The target was a phage tail protein, possibly a single domain of it, and the starting design was an 80-residue helical minibinder. All structures and outcomes below are computed predictions, and none was tested experimentally.

Target sequence: MGIARYEETQVYTLGFTTSAYGDTVTTKTLKFESKAEIKEVKNDLRITDKYRVYTGLINFVFNFTPYTRDMYDNQNLYSIVWRNHDWRIDSAIESNDRMKVTFLCYHNDPSTQV

Starting design: SKEAEVMKEVEKRMGKVYLKMREEKNEDLIFHRLMDVFSDVIKEYYSSEEIKEFRKKGFSDEKFYEIAKEIYERLKKKYN

In silico complex, binder last:
């Protein structure tokens, strides 16, 4: 195993409102900043059609804190900003000693290719 | 004791982070960084098996939070 890759991330909470006409308005508020270990997702996670539509897929590993615990419990209310993409949480796994939490995250930023 | 060494290192590293962040107004940003340091030191001193034993003995997440909050309050007093 090589040296673990750690990079700064910003974690935002998401607010959702619905206009009278049914439009969803999303706001985001910086909640905390943290180093996260960046792990590439292996190809075998691309078996389902769900993952085929995403332009990026990354595992972010954080220390388990009150803040990442809240992320684990409320995955749909958070996004992780890293490398100018808003990463959304698909799923999360706690380590056996509950000292780390891993978020499988995706983004759907439009490709510049057609 | 090992626990005393751990807590000395925790407070030392939290102190360094706190000093770098003295001008930060968002306490959540500060406290998360302190909790992050706490977790790092615990993982450096204890194995996963030792940590699981702590949790079996009733060391809750809330106990870890309480310890960190006590240190944070002491740091605020010391440097302000």
């Amino acid at each position: 195993m090589g040296i673990a890759r750690y990079e700064e991330t910003q974690v935002y909470t998401l607010g959702f409102t619905t206009s009278a006409y049914g439009d969803t308005v999303t706001t985001k508020t910086l909640k905390f900043e943290s180093k996260a270990e960046i792990k590439e997702v292996k190809n075998d996670l691309r078996i389902t059609d769900k993952y085929r539509v995403y332009t990026g897929l990354i595992n972010f590993v954080f220390n388990f804190t009150p803040y990442t615990r809240d992320m684990y419990d409320n995955q749909n209310l958070y996004s992780i900003v890293w490398r100018n993409h808003d990463w959304r949480i698909d799923s999360a796994i706690e380590s056996n000693d509950r000292m780390k939490v891993t978020f499988l995250c995706y983004h759907n930023d439009p490709s510049t290719q057609v | 004791s090992k626990e005393a060494e751990v807590m000395k290192e925790v407070e030392k590293r939290m102190g360094k982070v706190y000093l770098k962040m003295r001008e930060e107004k968002n306490e959540d940003l500060i406290f998360h960084r302190l909790m992050d340091v706490f977790s790092d030191v615990i993982k450096e001193y204890y194995s996963s098996e030792e940590i699981k034993e702590f949790r079996k003995k009733g060391f809750s997440d809330e106990k870890f939070y309480e310890i960190a909050k006590e240190i944070y309050e002491r740091l605020k007093k010391k440097y302000n």

The binder's second helix lay across target strands bearing Leu30 to Ser34 and Asn63, reaching the loop residue Thr65 and the helical Pro66 and Tyr67. Its third helix met the target loop from Asn96 to Met99, while its fourth faced Thr65, Pro66, Arg69 and Arg98. Each mutation was made in the binder and compared with the running best, initially the starting design.

## Mutant 1: S48Y

Carrying S48Y, the binder was predicted to attach much less firmly. Ser48, in the third helix, had packed against target Asp97 and hydrogen-bonded to it. The mutant could not be placed reliably, so its contacts were unknown, but tyrosine may have been too bulky for this close approach to the loop.

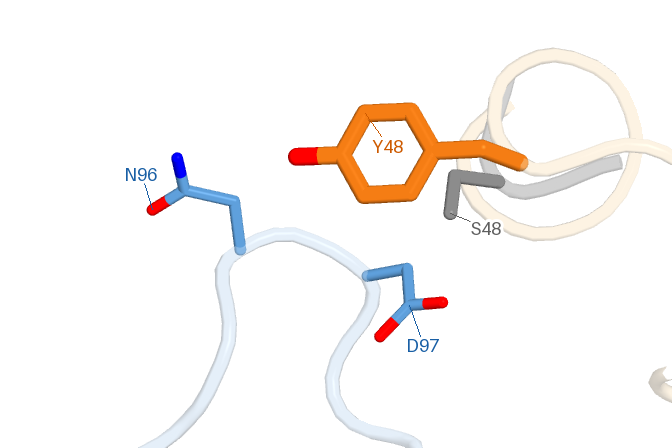
S48Y near target Asn96 and Asp97, with the old side chain in gray, the new one in orange and target residues in blue. Here and below, any dashes link polar atoms that lie close in one sampled model; the description keeps to bonds found in a majority of the models.

## Mutant 2: D28F

Once D28F was made, the modelled interaction was undermined. Asp28, in the second helix, had formed a salt bridge with target Lys31 and both hydrogen-bonded to and packed against target Tyr67. Phenylalanine kept only the packing. Binder Leu29 gained contact with target Glu33, but binder Arg33 lost its salt bridge to that residue. The added nonpolar surface apparently could not replace the polar bonds.

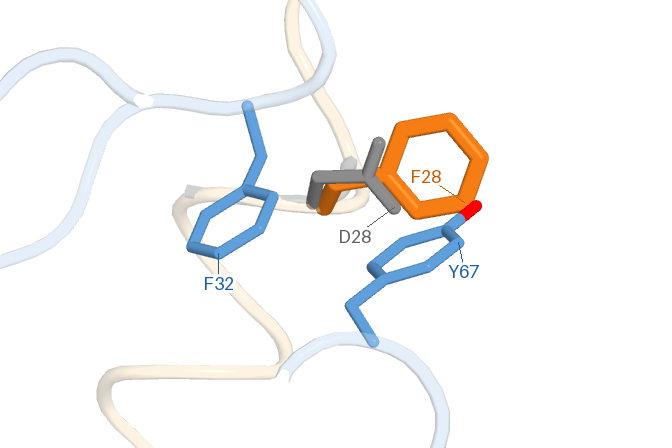
D28F with target Phe32 and Tyr67, the old binder superimposed on the new pose.

## Mutant 3: R55K

The predicted effect of R55K was much weaker binding. Arg55, in the third helix, had hydrogen-bonded to the backbone of target Asp97 and Arg98 and rested against Arg98. Lysine keeps the charge but is shorter and has fewer hydrogen-bond donors. No dependable pose emerged to show whether those differences were responsible.

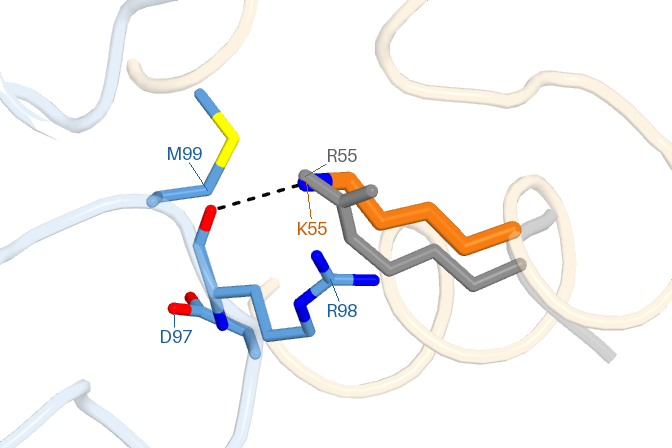
R55K beside target Asp97, Arg98 and Met99.

## Mutant 4: Y65Q

Computed binding after Y65Q was reduced. Tyr65, in the fourth helix, had covered target Thr65 and Pro66, whereas glutamine reached only Pro66. A new hydrogen bond from binder His32 to the backbone of target Glu33 did not compensate. This patch seemed to prefer a broad ring to a flexible polar side chain.

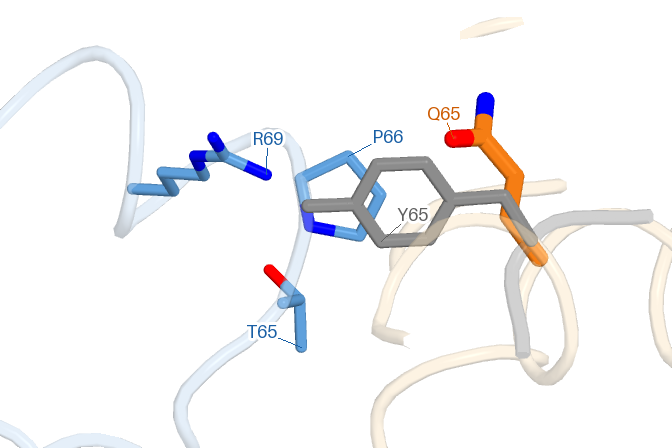
Y65Q with target Thr65, Pro66 and Arg69.

## Mutant 5: E62Q

E62Q was predicted to weaken binding greatly. Glu62, in the fourth helix, had formed a salt bridge with target Arg69, which neutral glutamine cannot make. The mutant's placement was too uncertain, however, to attribute the decline to that one bond.

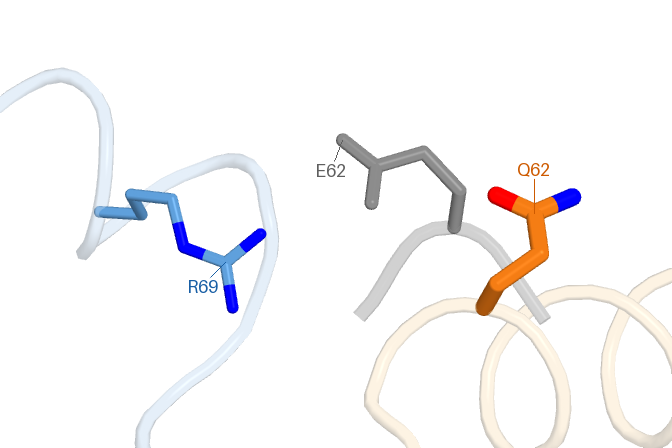
E62Q and target Arg69.

## Mutant 6: D36T

With D36T, the binder was expected to hold the target far less firmly. Asp36, midway along the second helix, had hydrogen-bonded to target Ser34 and Asn63, with a further backbone bond to Asn63. No trustworthy pose was obtained. Threonine, uncharged and branched near the backbone, may have been unable to reproduce the carboxylate's bonds.

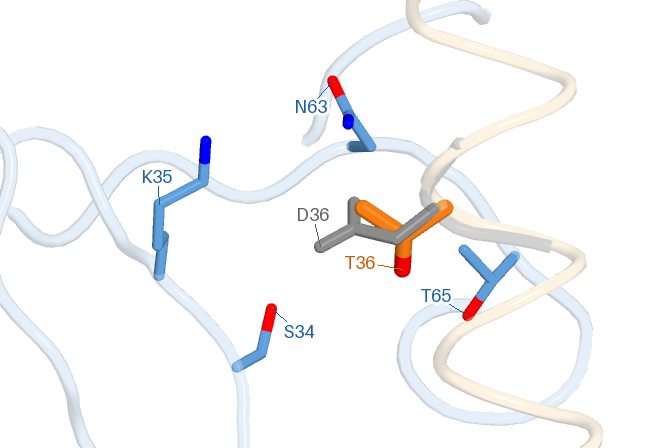
D36T superimposed on the earlier design's pose, with target Ser34, Lys35, Asn63 and Thr65.

## Mutant 7: K43M

Once K43M was introduced, the predicted interaction was strengthened. Lys43, in the second helix, had hydrogen-bonded to target Asn63 and packed against Met99 and Lys100, bringing two positive charges close together. Methionine gave up the hydrogen bond but kept the packing, and relief of the repulsion probably outweighed the loss. This mutant became the running best.

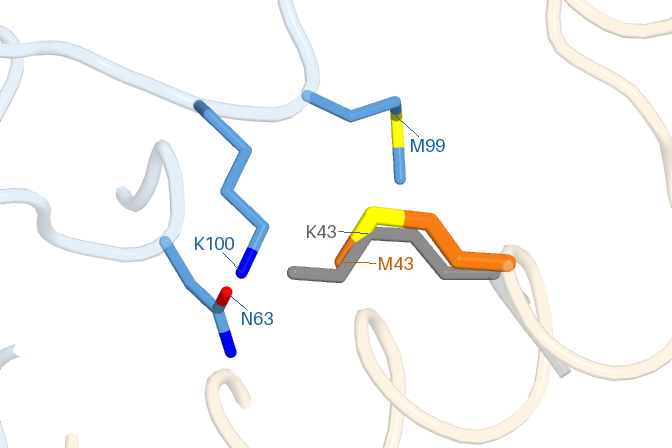
K43M among target Asn63, Met99 and Lys100.

## Mutant 8: R55K

On the K43M background, R55K was predicted to leave binding about the same. Lysine retained arginine's hydrogen bonds to the backbone of target Asp97 and Arg98 and likewise sat near the positive charge of Arg98. It lost the packing on Arg98, and binder Asp61 lost its salt bridge to target Arg69. The contrast with mutant 3 suggested that tolerance of lysine depended on the rest of the interface. The mutation was not kept.

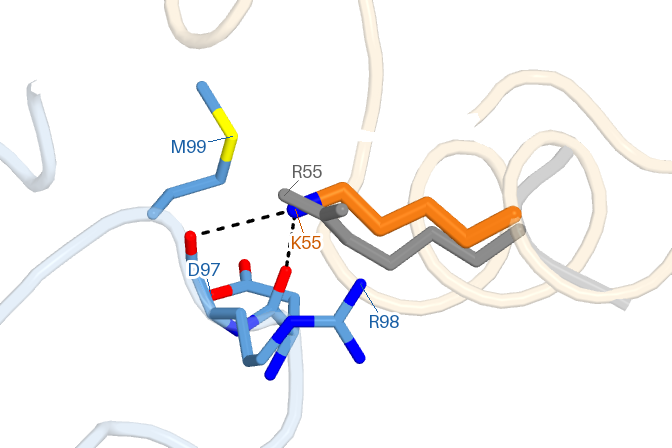
R55K in the K43M design, with target Asp97, Arg98 and Met99.

## Mutant 9: H32R

Predicted binding after H32R was sharply reduced. His32, in the second helix, had nestled against target Phe32, Ser34, Thr65 and Tyr67, hydrogen-bonding to Ser34 and Thr65. Arginine still touched Phe32 and Tyr67 but left both bonding partners for the backbone of target Lys31, close to that residue's positive charge. Binder Asp28 and Phe31 lost their hold on Tyr67, although binder Met35 gained contact with it. The long cation appeared to disrupt a site suited to a compact polar ring.

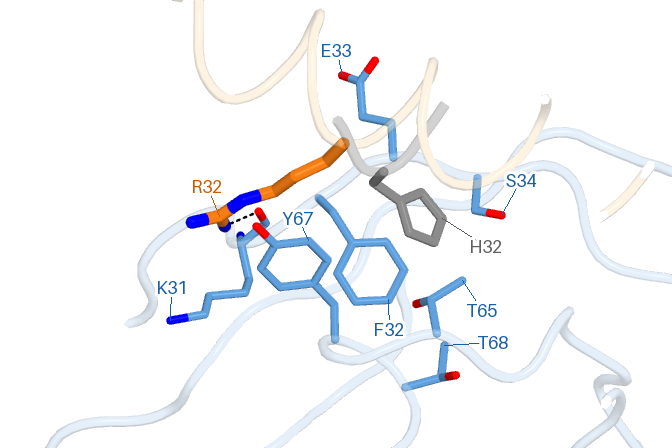
H32R with target Lys31 to Ser34, Thr65, Tyr67 and Thr68.

## Mutant 10: D36N

D36N weakened binding in the prediction. Asparagine preserved the backbone hydrogen bond to target Asn63 but not the side-chain one. Packing of binder Leu29 on target Phe32, and of binder Arg33 on target Glu33, also disappeared. Together with D36T, this pointed to a preference for the carboxylate, since even an amide of similar size fell short.

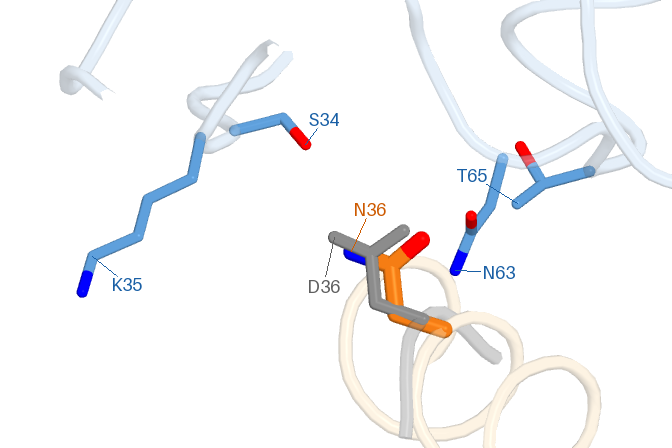
D36N with target Ser34, Lys35, Asn63 and Thr65.

## Mutant 11: D61Y

Carrying D61Y, the binder was computed to attach far more loosely. Asp61, in the fourth helix, had formed salt bridges with target Arg69 and Arg98. Tyrosine replaced these with packing on target Phe64 and Arg69, while binder Phe31 lost contact with target Tyr67 and binder His32 with target Thr65. The ring probably both removed charge pairing and unsettled the neighbouring helix.

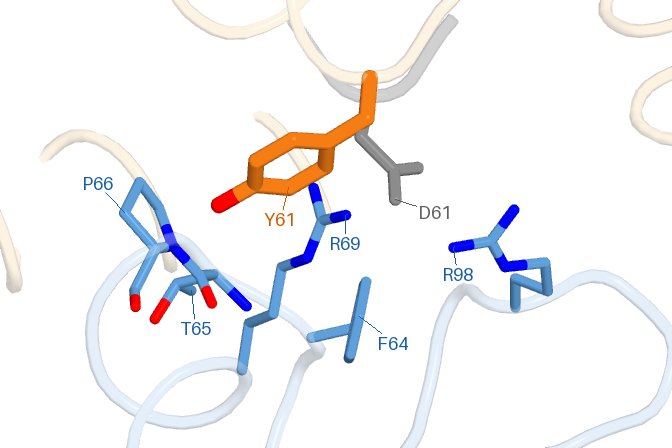
D61Y with target Phe64, Thr65, Pro66, Arg69 and Arg98.

## Mutant 12: L29I

Once L29I was made, the modelled interaction became stronger. Leu29, early in the second helix, had packed on target Phe32, whereas isoleucine only grazed the strand from Leu30 to Glu33. These contacts did not explain the gain. L29I was carried forward with K43M.

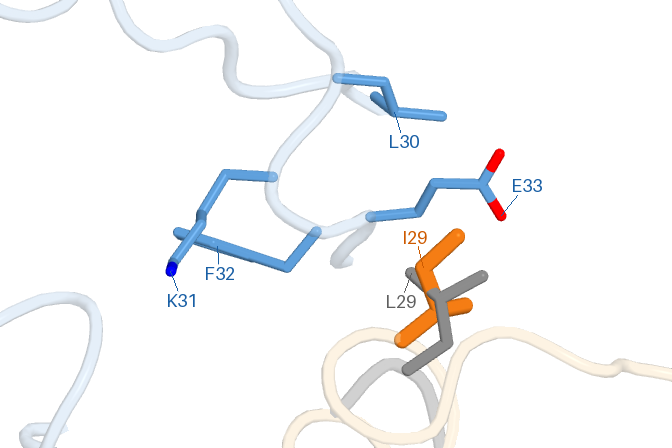
L29I alongside target Leu30, Lys31, Phe32 and Glu33.

## Mutant 13: Y65F

The expected effect of Y65F was stronger binding. Phenylalanine kept tyrosine's packing on target Thr65 and Pro66 and added target Phe64 and Arg69, although binder His32 no longer packed on target Ser34. Removing the hydroxyl may have let the ring settle more fully, consistent with the poorer result for polar glutamine. K43M/L29I/Y65F became the running best.

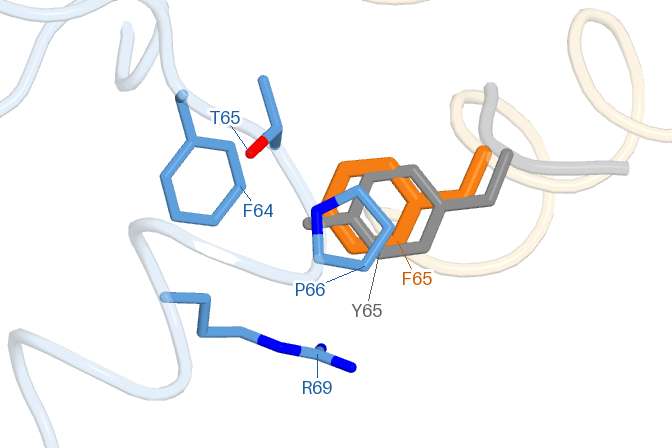
Y65F with target Phe64, Thr65, Pro66 and Arg69.

## Mutant 14: D40Y

Computed binding after D40Y was essentially unchanged. Asp40, in the second helix, had hydrogen-bonded to target Asn63, and tyrosine packed against that residue instead. The two interactions seemed roughly interchangeable here, and Asp40 was retained.

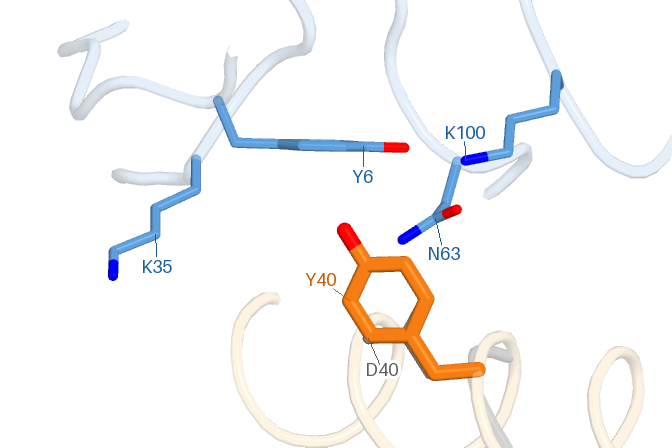
D40Y with target Tyr6, Lys35, Asn63 and Lys100.

## Mutant 15: E62M

E62M left predicted binding about as it was. Methionine made no persistent target contact, and the salt bridges from binder Glu62 and Asp61 to target Arg69 were both lost. Those bonds thus appeared dispensable in this design. E62Q had been tested on the starting design, so the different outcomes could reflect either the background or the side chain. Glu62 was retained.

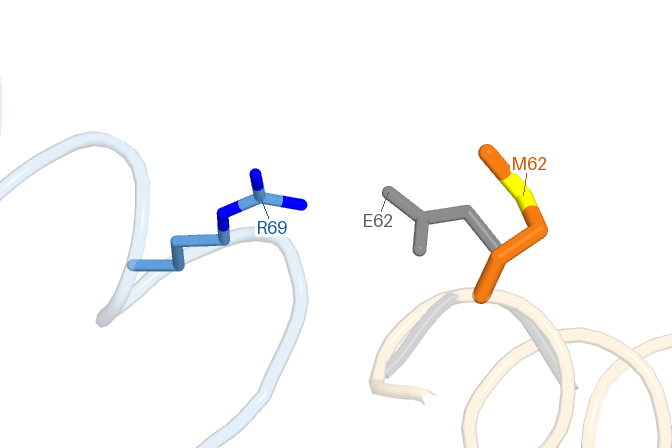
E62M and target Arg69.

## Mutant 16: R55M

With R55M, the binder was predicted to attach less firmly. Methionine kept the packing on target Arg98 and removed the like-charge pairing, but could not hydrogen-bond to the backbone of target Asp97 and Arg98. New contacts from binder His32 to target Ser34 and from binder Ser39 to the backbone of target Phe64 did not compensate. Since lysine had been tolerated when it kept the loop bonds, these probably mattered more than the repulsion. Arg55 stayed.

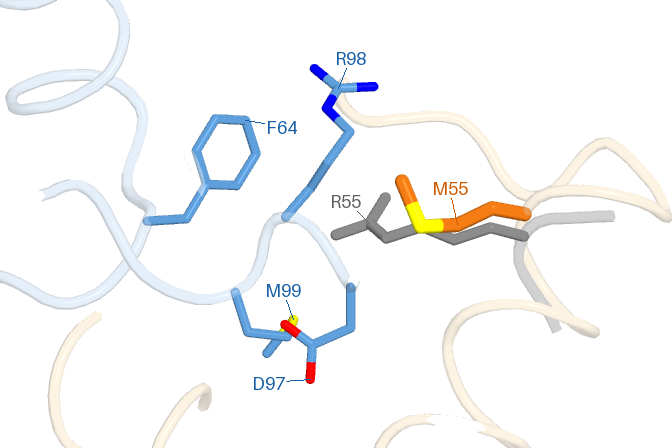
R55M with target Phe64, Asp97, Arg98 and Met99.

## Final design

The best design overall was K43M/L29I/Y65F. It had a confidently modelled interface and was predicted to bind far better than the starting design.

Final sequence: SKEAEVMKEVEKRMGKVYLKMREEKNEDIIFHRLMDVFSDVIMEYYSSEEIKEFRKKGFSDEKFFEIAKEIYERLKKKYN

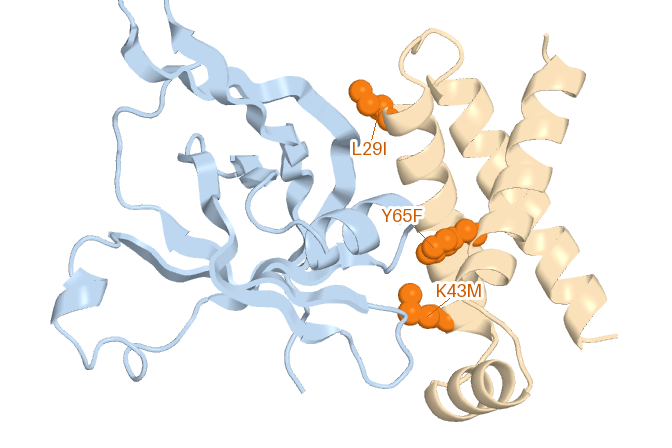
The final complex, with the target in pale blue, the binder in pale orange and the side chains that differ from the start as orange spheres.

## What the predictions favored

The predictions favored a polar core along the binder's second helix: Asp28 facing target Lys31 and Tyr67, a compact His32 between target Ser34 and Thr65, and Asp36 at target Asn63. On the third helix, they favored a small Ser48 beside target Asp97 and a hydrogen-bond donor at position 55, most dependably arginine, for the loop backbone. On the fourth, Asp61 suited the target's Arg69 and Arg98.

Nonpolar side chains were preferred at binder position 43, where methionine lay against target Met99 and Lys100, and at 65, where phenylalanine covered target Phe64 to Pro66. Isoleucine was preferred to leucine at 29 for unclear reasons. Positions 40 and 62 each accepted a substitution in the improved design.

The predictions argued against aromatic rings at binder positions 28, 48 and 61, threonine or asparagine at 36, methionine at 55, and glutamine at 65 or, in the starting design, at 62. They also disfavored positive charge at positions 32 and 43, next to the target's Lys31 and Lys100.